Biochemist: What surface does the binder cover on this target, a TPR repeat-containing protein from Aphanizomenonaceae?

Structural biologist: A largely helical face, with aromatic and aliphatic side chains bordered by polar ones. A 91-residue minibinder lies across it, mainly using helices 3 and 4. Every structure and binding change here comes from a computer model's assessment of predicted interfaces, not from measurement.

Biochemist: The target sequence is MNEKSPPLDLVSQMSQLAVDLKQGKLDNIFVQIDNFNQYDPTQYYLKQIEFAANYYLENEPNNLNWRYTLVLSQLLQRKAPELIHNLTELTKYDRQNPYTWLYLAFVYLYDFQPKQAQKQLIIAEKLNPNIPELKTLKTVTNIMKFLPLIHL

The starting binder is MDDETVEAIEKFIEEGFKDGPEDFLEKLLEIAEEALESADKDDPEKKAEVILIALAIIAVSKAFFKNLGEDEIVRKYTDKALDIIKKVLRR

The two are predicted to dock like this:
């Protein structure tokens, strides 16, 4: 069994991506996600970063850097149920950030819950109506409410 | 209108299952890629169409392969679908 910690340059990359996620810099995130997935195809380091974030958040639950790091690690692992929980927690600690509500809405759409996604998009739009993705995600949400065959 | 679009998507999904689920997923992927290429920067309806097709790919992969323990196949198509969503949102 390989017991190595994540490399320090990888931890630094995740920390910067967590800042970009908080700031809604999606273009930076998309570029770096492609690079990260090639480096860590088995998700070995993502799981260790997730474990570390959960450990530190037990002692410091209001640490936004670790909360965004946790959310980012779970987003890269496609963990929709855990993402819904942790993004909901993040909206409590960073309530005025429209991007956290936008990400929560997207994860609800990924989980085929358009009514919940709509609730989050209303809040995101109230906080910043000029987010470019809002029109597209509102349209997806409205159409999805009428597609019962997608329910699993 | 979008009732016609919904019905077309539902019919296409039903017919695709007849060809086997992985072949159907590849066909959906081709359709999503073509829709991505035609999506305009300021056309939220077209972008939503791309995203809905990509989400359908994820749903189909889970419906057929998650309960069979084929997590790698679900991950493969989920990653491809999310890449398409990423590209259309960057427009």
């Amino acid at each position: 069994m390989n017991e190595k910690s994540p490399p320090l340059d990888l931890v630094s990359q995740m920390s910067q991506l967590a800042v970009d996620l908080k700031q809604g810099k999606l273009d930076n995130i998309f570029v770096q996600i492609d690079n990260f997935n090639q480096y860590d195809p088995t998700q070995y380091y993502l799981k260790q970063i997730e474990f570390a974030a959960n450990y530190y958040l037990e002692n410091e639950p209001n640490n936004l850097n670790w909360r965004y790091t946790l959310v980012l690690s779970q987003l890269l692992q496609r963990k929709a149920p855990e993402l819904i929980h942790n993004l909901t927690e993040l909206t409590k600690y960073d309530r005025q950030n429209p991007y956290t509500w936008l990400y929560l809405a997207f994860v609800y759409l990924y989980d085929f819950q358009p009514k919940q996604a709509q609730k989050q998009l209303i809040i995101a739009e109230k906080l910043n109506p000029n987010i470019p993705e809002l029109k597209t995600l509102k349209t997806v949400t409205n159409i999805m409410k009428f597609l019962p065959l997608i329910h699993l | 209108m979008d009732d016609e679009t919904v019905e077309a998507i539902e019919k296409f999904i039903e017919e695709g299952f007849k060809d086997g689920p992985e072949d159907f997923l590849e066909k959906l992927l081709e359709i999503a890629e073509e829709a991505l290429e035609s999506a305009d920067k300021d056309d939220p309806e077209k972008k939503a169409e791309v995203i809905l097709i990509a989400l359908a790919i994820i749903a189909v992969s889970k419906a057929f392969f998650k309960n069979l323990g084929e997590d790698e196949i679900v991950r493969k198509y989920t990653d491809k679908a999310l890449d398409i969503i990423k590209k259309v949102l960057r427009r």

Each round mutates the incumbent, the best design so far. Does P44L/A59M/D79N sacrifice binding strength?

Structural biologist: Yes, predicted strength falls. Originally, the binder's P44 meets target K135, A59 meets target F112, and D79 forms a salt bridge with target R78. Asparagine gives up that charge pairing, but with three mutations and no reliable pose, I can't assign blame.

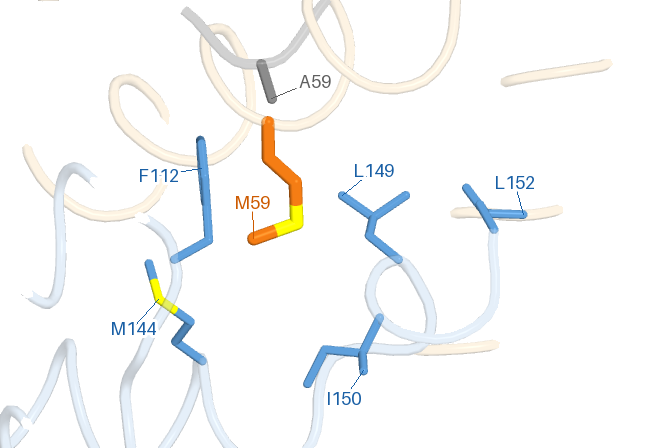
A59M near target F112 and M144, with the old side chain gray, the new one orange and target residues blue. Throughout, dashed lines are the polar contacts of just the one model drawn; the description keeps to bonds found in a majority of the models.

Biochemist: If we introduced A59I alone, should we expect the binder to improve?

Structural biologist: No, expect a decline. The helix 3 alanine rests against target F112, and the variant can't be placed with confidence. Isoleucine branches close to the backbone, which may be awkward here.

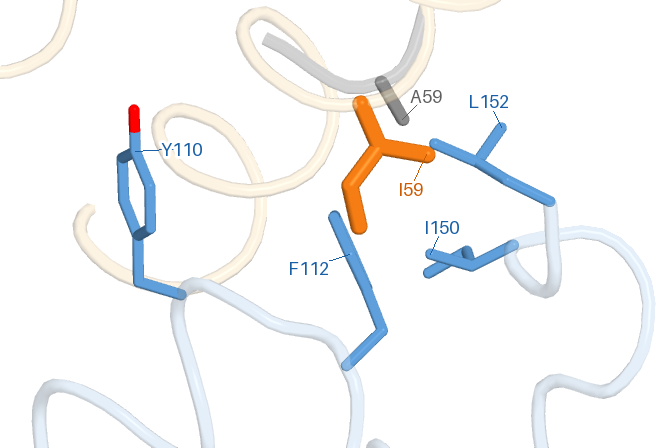
A59I laid onto the earlier pose, near target Y110 and F112.

Biochemist: How would binding shift if the binder took on K86E?

Structural biologist: It would likely weaken. On helix 4, K86 lies against target F30 and pairs with target D34. The new pose is uncertain, but reversing the charge plausibly turns attraction to D34 into repulsion.

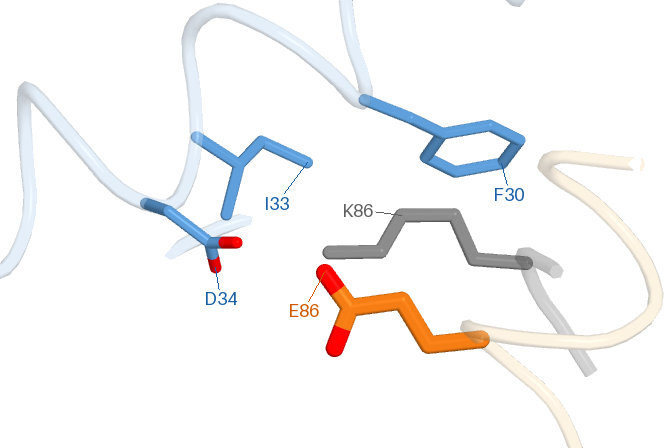
K86E beside target F30, I33 and D34.

Biochemist: Does P44K/L55Q/R90A cost binding strength?

Structural biologist: Yes, in the prediction, and no dependable pose emerges. The mutations put a positive charge by target K135, a polar amide where leucine met target F112, and a short side chain where a loop arginine reached target F30. Any could hurt, and the starting design stays.

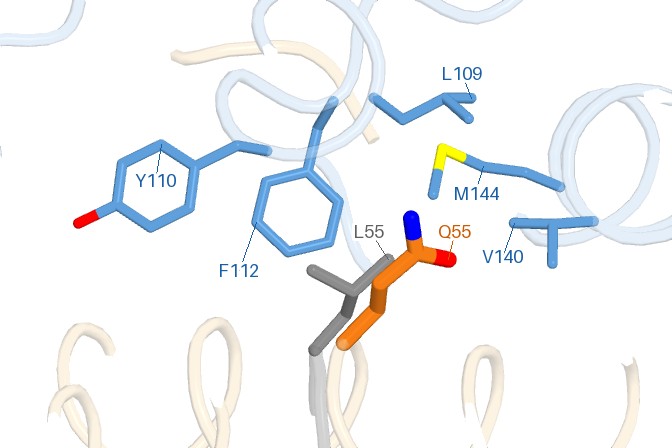
L55Q laid onto the earlier pose, near target L109, Y110 and F112.

Biochemist: With L89F, should we expect improvement?

Structural biologist: Yes, improvement is expected, and this becomes the incumbent. The helix 4 leucine only grazes target E133, whereas phenylalanine reaches target F30, E133, T136 and L137. The broad ring seems to fill space that leucine left open. The binder's L55 also picks up target L109.

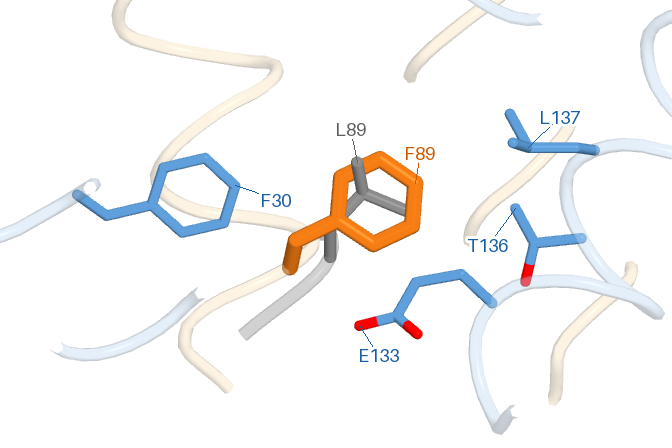
L89F among target F30, E133, T136 and L137.

Biochemist: How would binding respond to A59F/F89I?

Structural biologist: It would probably not shift, so we keep the incumbent. F59 meets target F112, as alanine did. I89 retains only target F30, and the binder's V6 loses target L147. A gain at 59 might offset those losses, but this pair can't establish that.

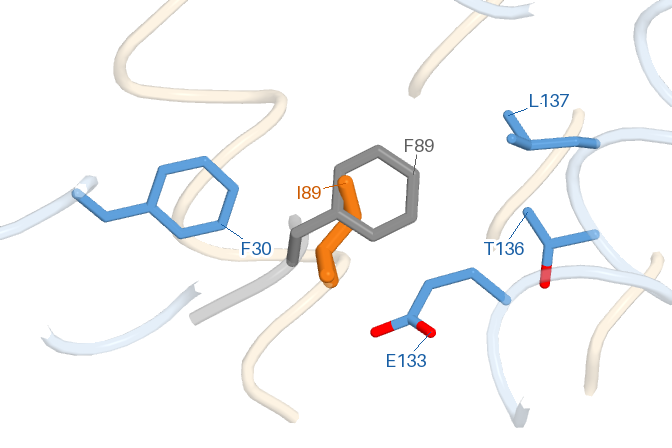
F89I with target F30, E133, T136 and L137.

Biochemist: Does E45F/A48Q/L52I sacrifice strength?

Structural biologist: Yes, the predicted loss is large. In the incumbent's helix 3, E45 skims target T139, A48 sits against it, and L52 meets target V140 and I143. Glutamine could crowd the alanine's site, though without a trustworthy pose the cause stays open.

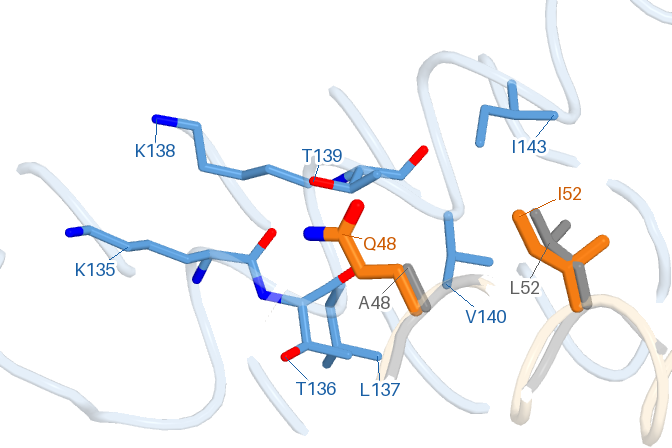
L52I and A48Q laid onto the earlier pose, near target T139, V140 and I143.

Biochemist: If we introduced P44E/I58V, should the binder improve?

Structural biologist: Yes, it is predicted to, and both mutations carry forward. Proline touches target K135 and T136; glutamate keeps the K135 contact and hydrogen-bonds to T136, bringing an acid near the lysine. V58 meets target Y110 as isoleucine did, and the binder's L55 now reaches Y110 too. Either mutation could be responsible.

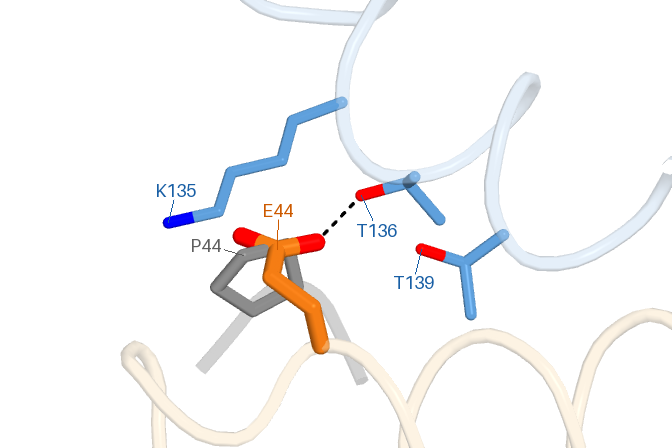
P44E beside target K135, T136 and T139.

Biochemist: What would happen to binding with E44L/E45D/V58E?

Structural biologist: It would likely weaken sharply, and the model can't settle on a pose. Leucine cannot make E44's hydrogen bond to target T136, aspartate shortens a side chain that hardly reaches target T139, and glutamate puts charge where valine met target Y110. The first and last look costliest, but that is inference.

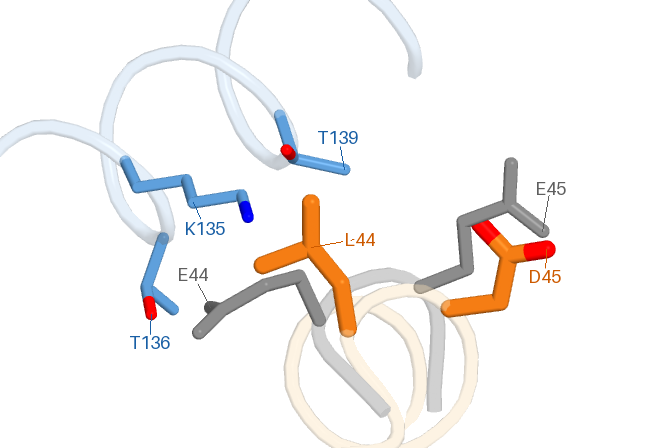
E44L and E45D laid onto the earlier pose, near target K135, T136 and T139.

Biochemist: Does K47P/D79N/K86M give up binding strength?

Structural biologist: Yes, the model has it dropping. Position 47 only brushes target T136 either way, but proline can distort a helix. N79 touches target R78 without the salt bridge, while M86 keeps target F30 and adds I33. The pose moves, and the binder's E44 trades its T136 hydrogen bond for a salt bridge with target K135. The gains apparently don't cover the losses.

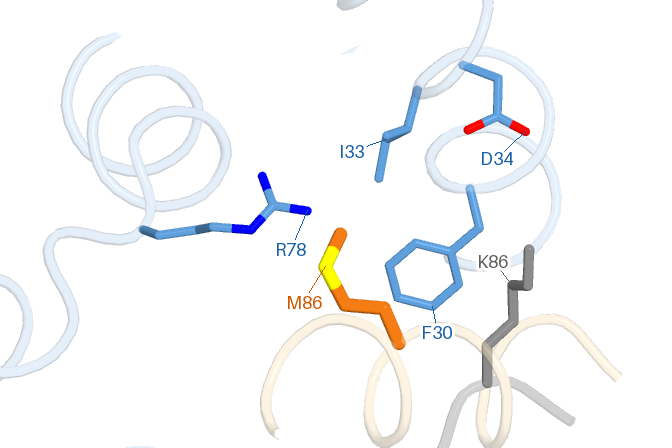
K86M near target F30, I33 and D34.

Biochemist: Should we expect A48G/R75K to improve the binder?

Structural biologist: No, expect a steep decline, with no credible pose. Glycine removes the methyl group nestled against target T139 and V140, and tends to loosen helices. R75K keeps a positive charge near target R78. I suspect the glycine, though it isn't isolated.

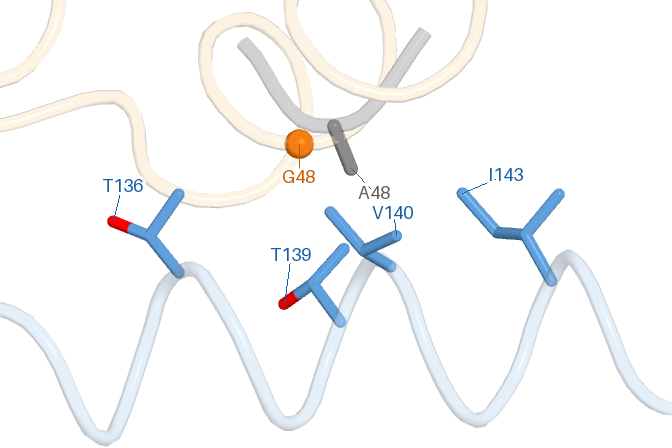
A48G near target T136, T139, V140 and I143.

Biochemist: How would binding shift with L55H?

Structural biologist: It would likely weaken a great deal. L55 sits mid-helix 3 against target L109, Y110 and F112. The variant's placement is unreliable, but a polar imidazole probably suits that hydrophobic cluster poorly.

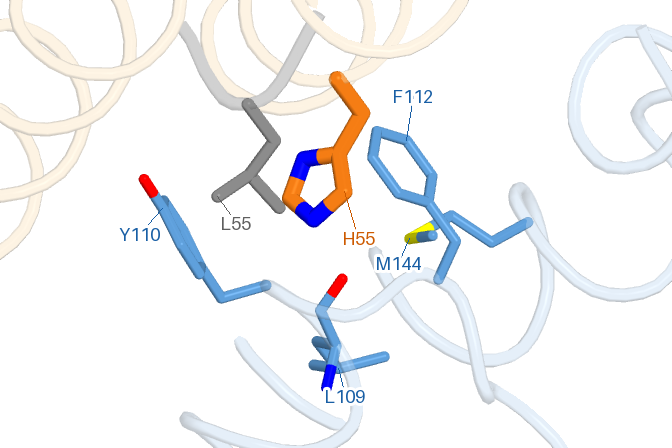
L55H among target L109, Y110, F112 and M144.

Biochemist: Does L52F/T78S sacrifice strength?

Structural biologist: No, predicted strength is preserved, though neither mutation is kept. F52 holds target I143 and M144 while swapping V140 for L147. Position 78 goes from glancing contact with target R78 and Y110 to Y110 alone. The binder's I13 gains target L152 and its L55 gains M144, without evident net benefit.

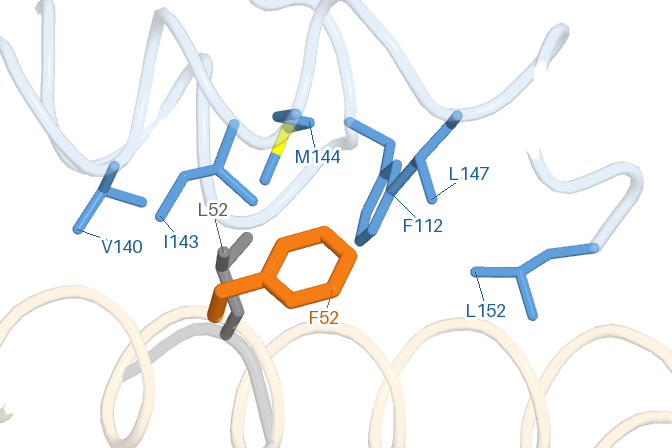
L52F near target V140, I143, M144 and L147.

Biochemist: If we introduced A59G, should we expect improvement?

Structural biologist: No, expect no meaningful change, so alanine stays. Contact with target F112 fades, while the binder's L82 gains target F106. The methyl seems dispensable. Since phenylalanine was also tolerated here, albeit with another mutation, isoleucine's trouble may be shape rather than size.

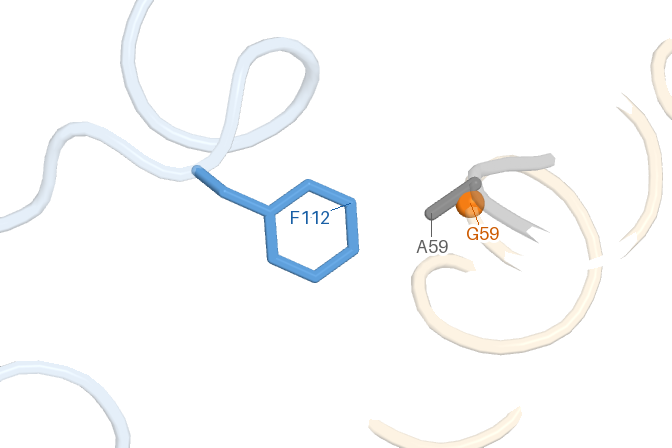
A59G beside target F112.

Biochemist: How would binding change if the binder took on A48E?

Structural biologist: It would likely become far weaker. Glutamate hydrogen-bonds to target T139 and reaches T136, but loses alanine's contact with V140. The binder's K62 gains a hydrogen bond to the backbone of target Y110, while L52 loses M144 and L55 swaps Y110 for M144. A long, charged side chain probably fits this close approach badly, despite the added hydrogen bonds.

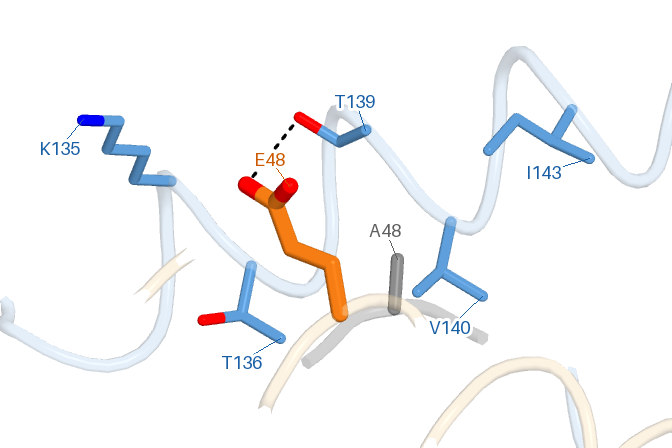
A48E near target T136, T139 and V140.

Biochemist: Does E44Q sacrifice binding strength?

Structural biologist: Yes, the computed loss is large. Glutamine keeps both the target K135 contact and the T136 hydrogen bond, though the pose shifts. Losing negative charge near K135 may matter, but uncharged proline served in earlier incumbents, and the contacts don't explain so large a drop.

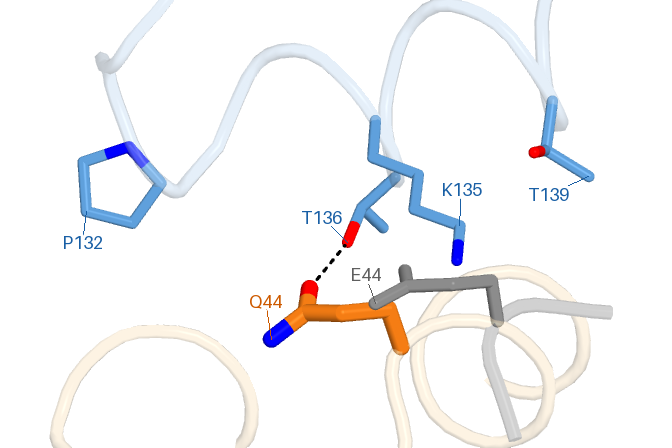
E44Q beside target K135 and T136.

Biochemist: With I51V/L52F/D79E, should we expect the binder to improve?

Structural biologist: Yes, improvement is expected, making this the incumbent. V51 keeps target V140, and E79 keeps the salt bridge with target R78. F52 gives up V140 but spans target F112, I143, M144 and L147. The pose shifts, and the binder's L55 gains M144. L52F brought no gain alongside T78S, so its value may depend on the smaller neighbour or longer acid; the credit belongs to the combination.

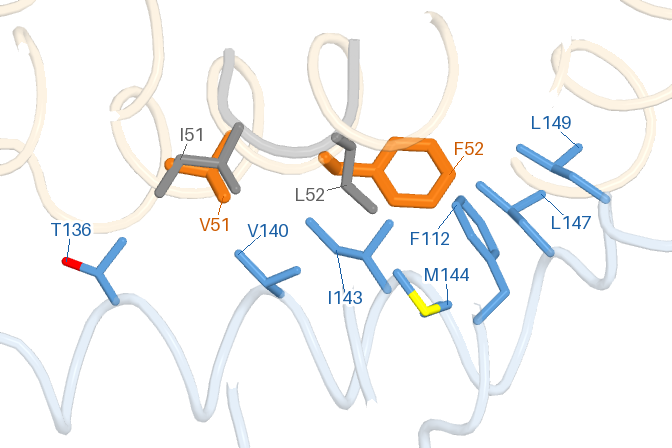
L52F and I51V near target F112, V140, I143, M144 and L147.

Biochemist: Which design is best overall?

Structural biologist: That one, carrying P44E/I51V/L52F/I58V/D79E/L89F. It is predicted to bind far better than the start, with a confidently modelled interface.

Its sequence is MDDETVEAIEKFIEEGFKDGPEDFLEKLLEIAEEALESADKDDEEKKAEVVFIALAIVAVSKAFFKNLGEDEIVRKYTEKALDIIKKVFRR

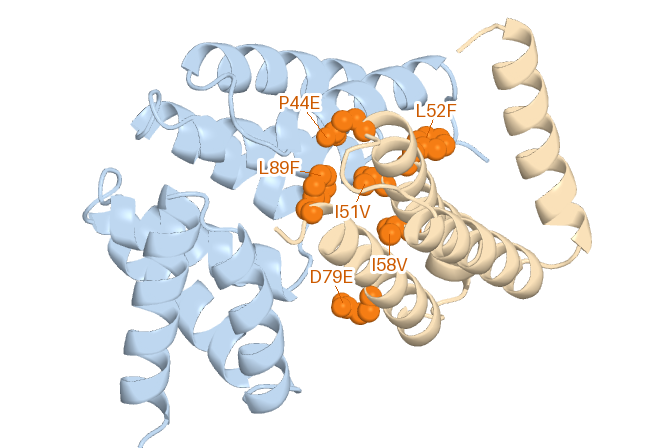
The final complex, with the target pale blue, the binder pale orange and side chains that differ from the start as orange spheres.

Biochemist: So what does this target want from a binder?

Structural biologist: The predictions favor a hydrophobic face on helix 3: leucine at 55 against target L109, Y110, F112 and M144, alanine at 48 against T139 and V140, and, in combination, phenylalanine at 52 with valines at 51 and 58. On helix 4, they favor phenylalanine at 89 among target F30, E133, T136 and L137, although isoleucine held level when paired with A59F. The binder's L82 and I85, never varied, cover target Y110 and F106.

Around that core, they favor complementary charges: glutamate at 44 by target K135 and T136, an acid at 79 for target R78, and lysine at 86 for target D34.

They disfavor histidine at 55, glutamate at 48 or 86, glutamine at 44 and isoleucine at 59, each of which lowers predicted binding on its own. Every other departure from alanine at 48 also fares badly, though only in combinations, so the predictions favor leaving that methyl group in place.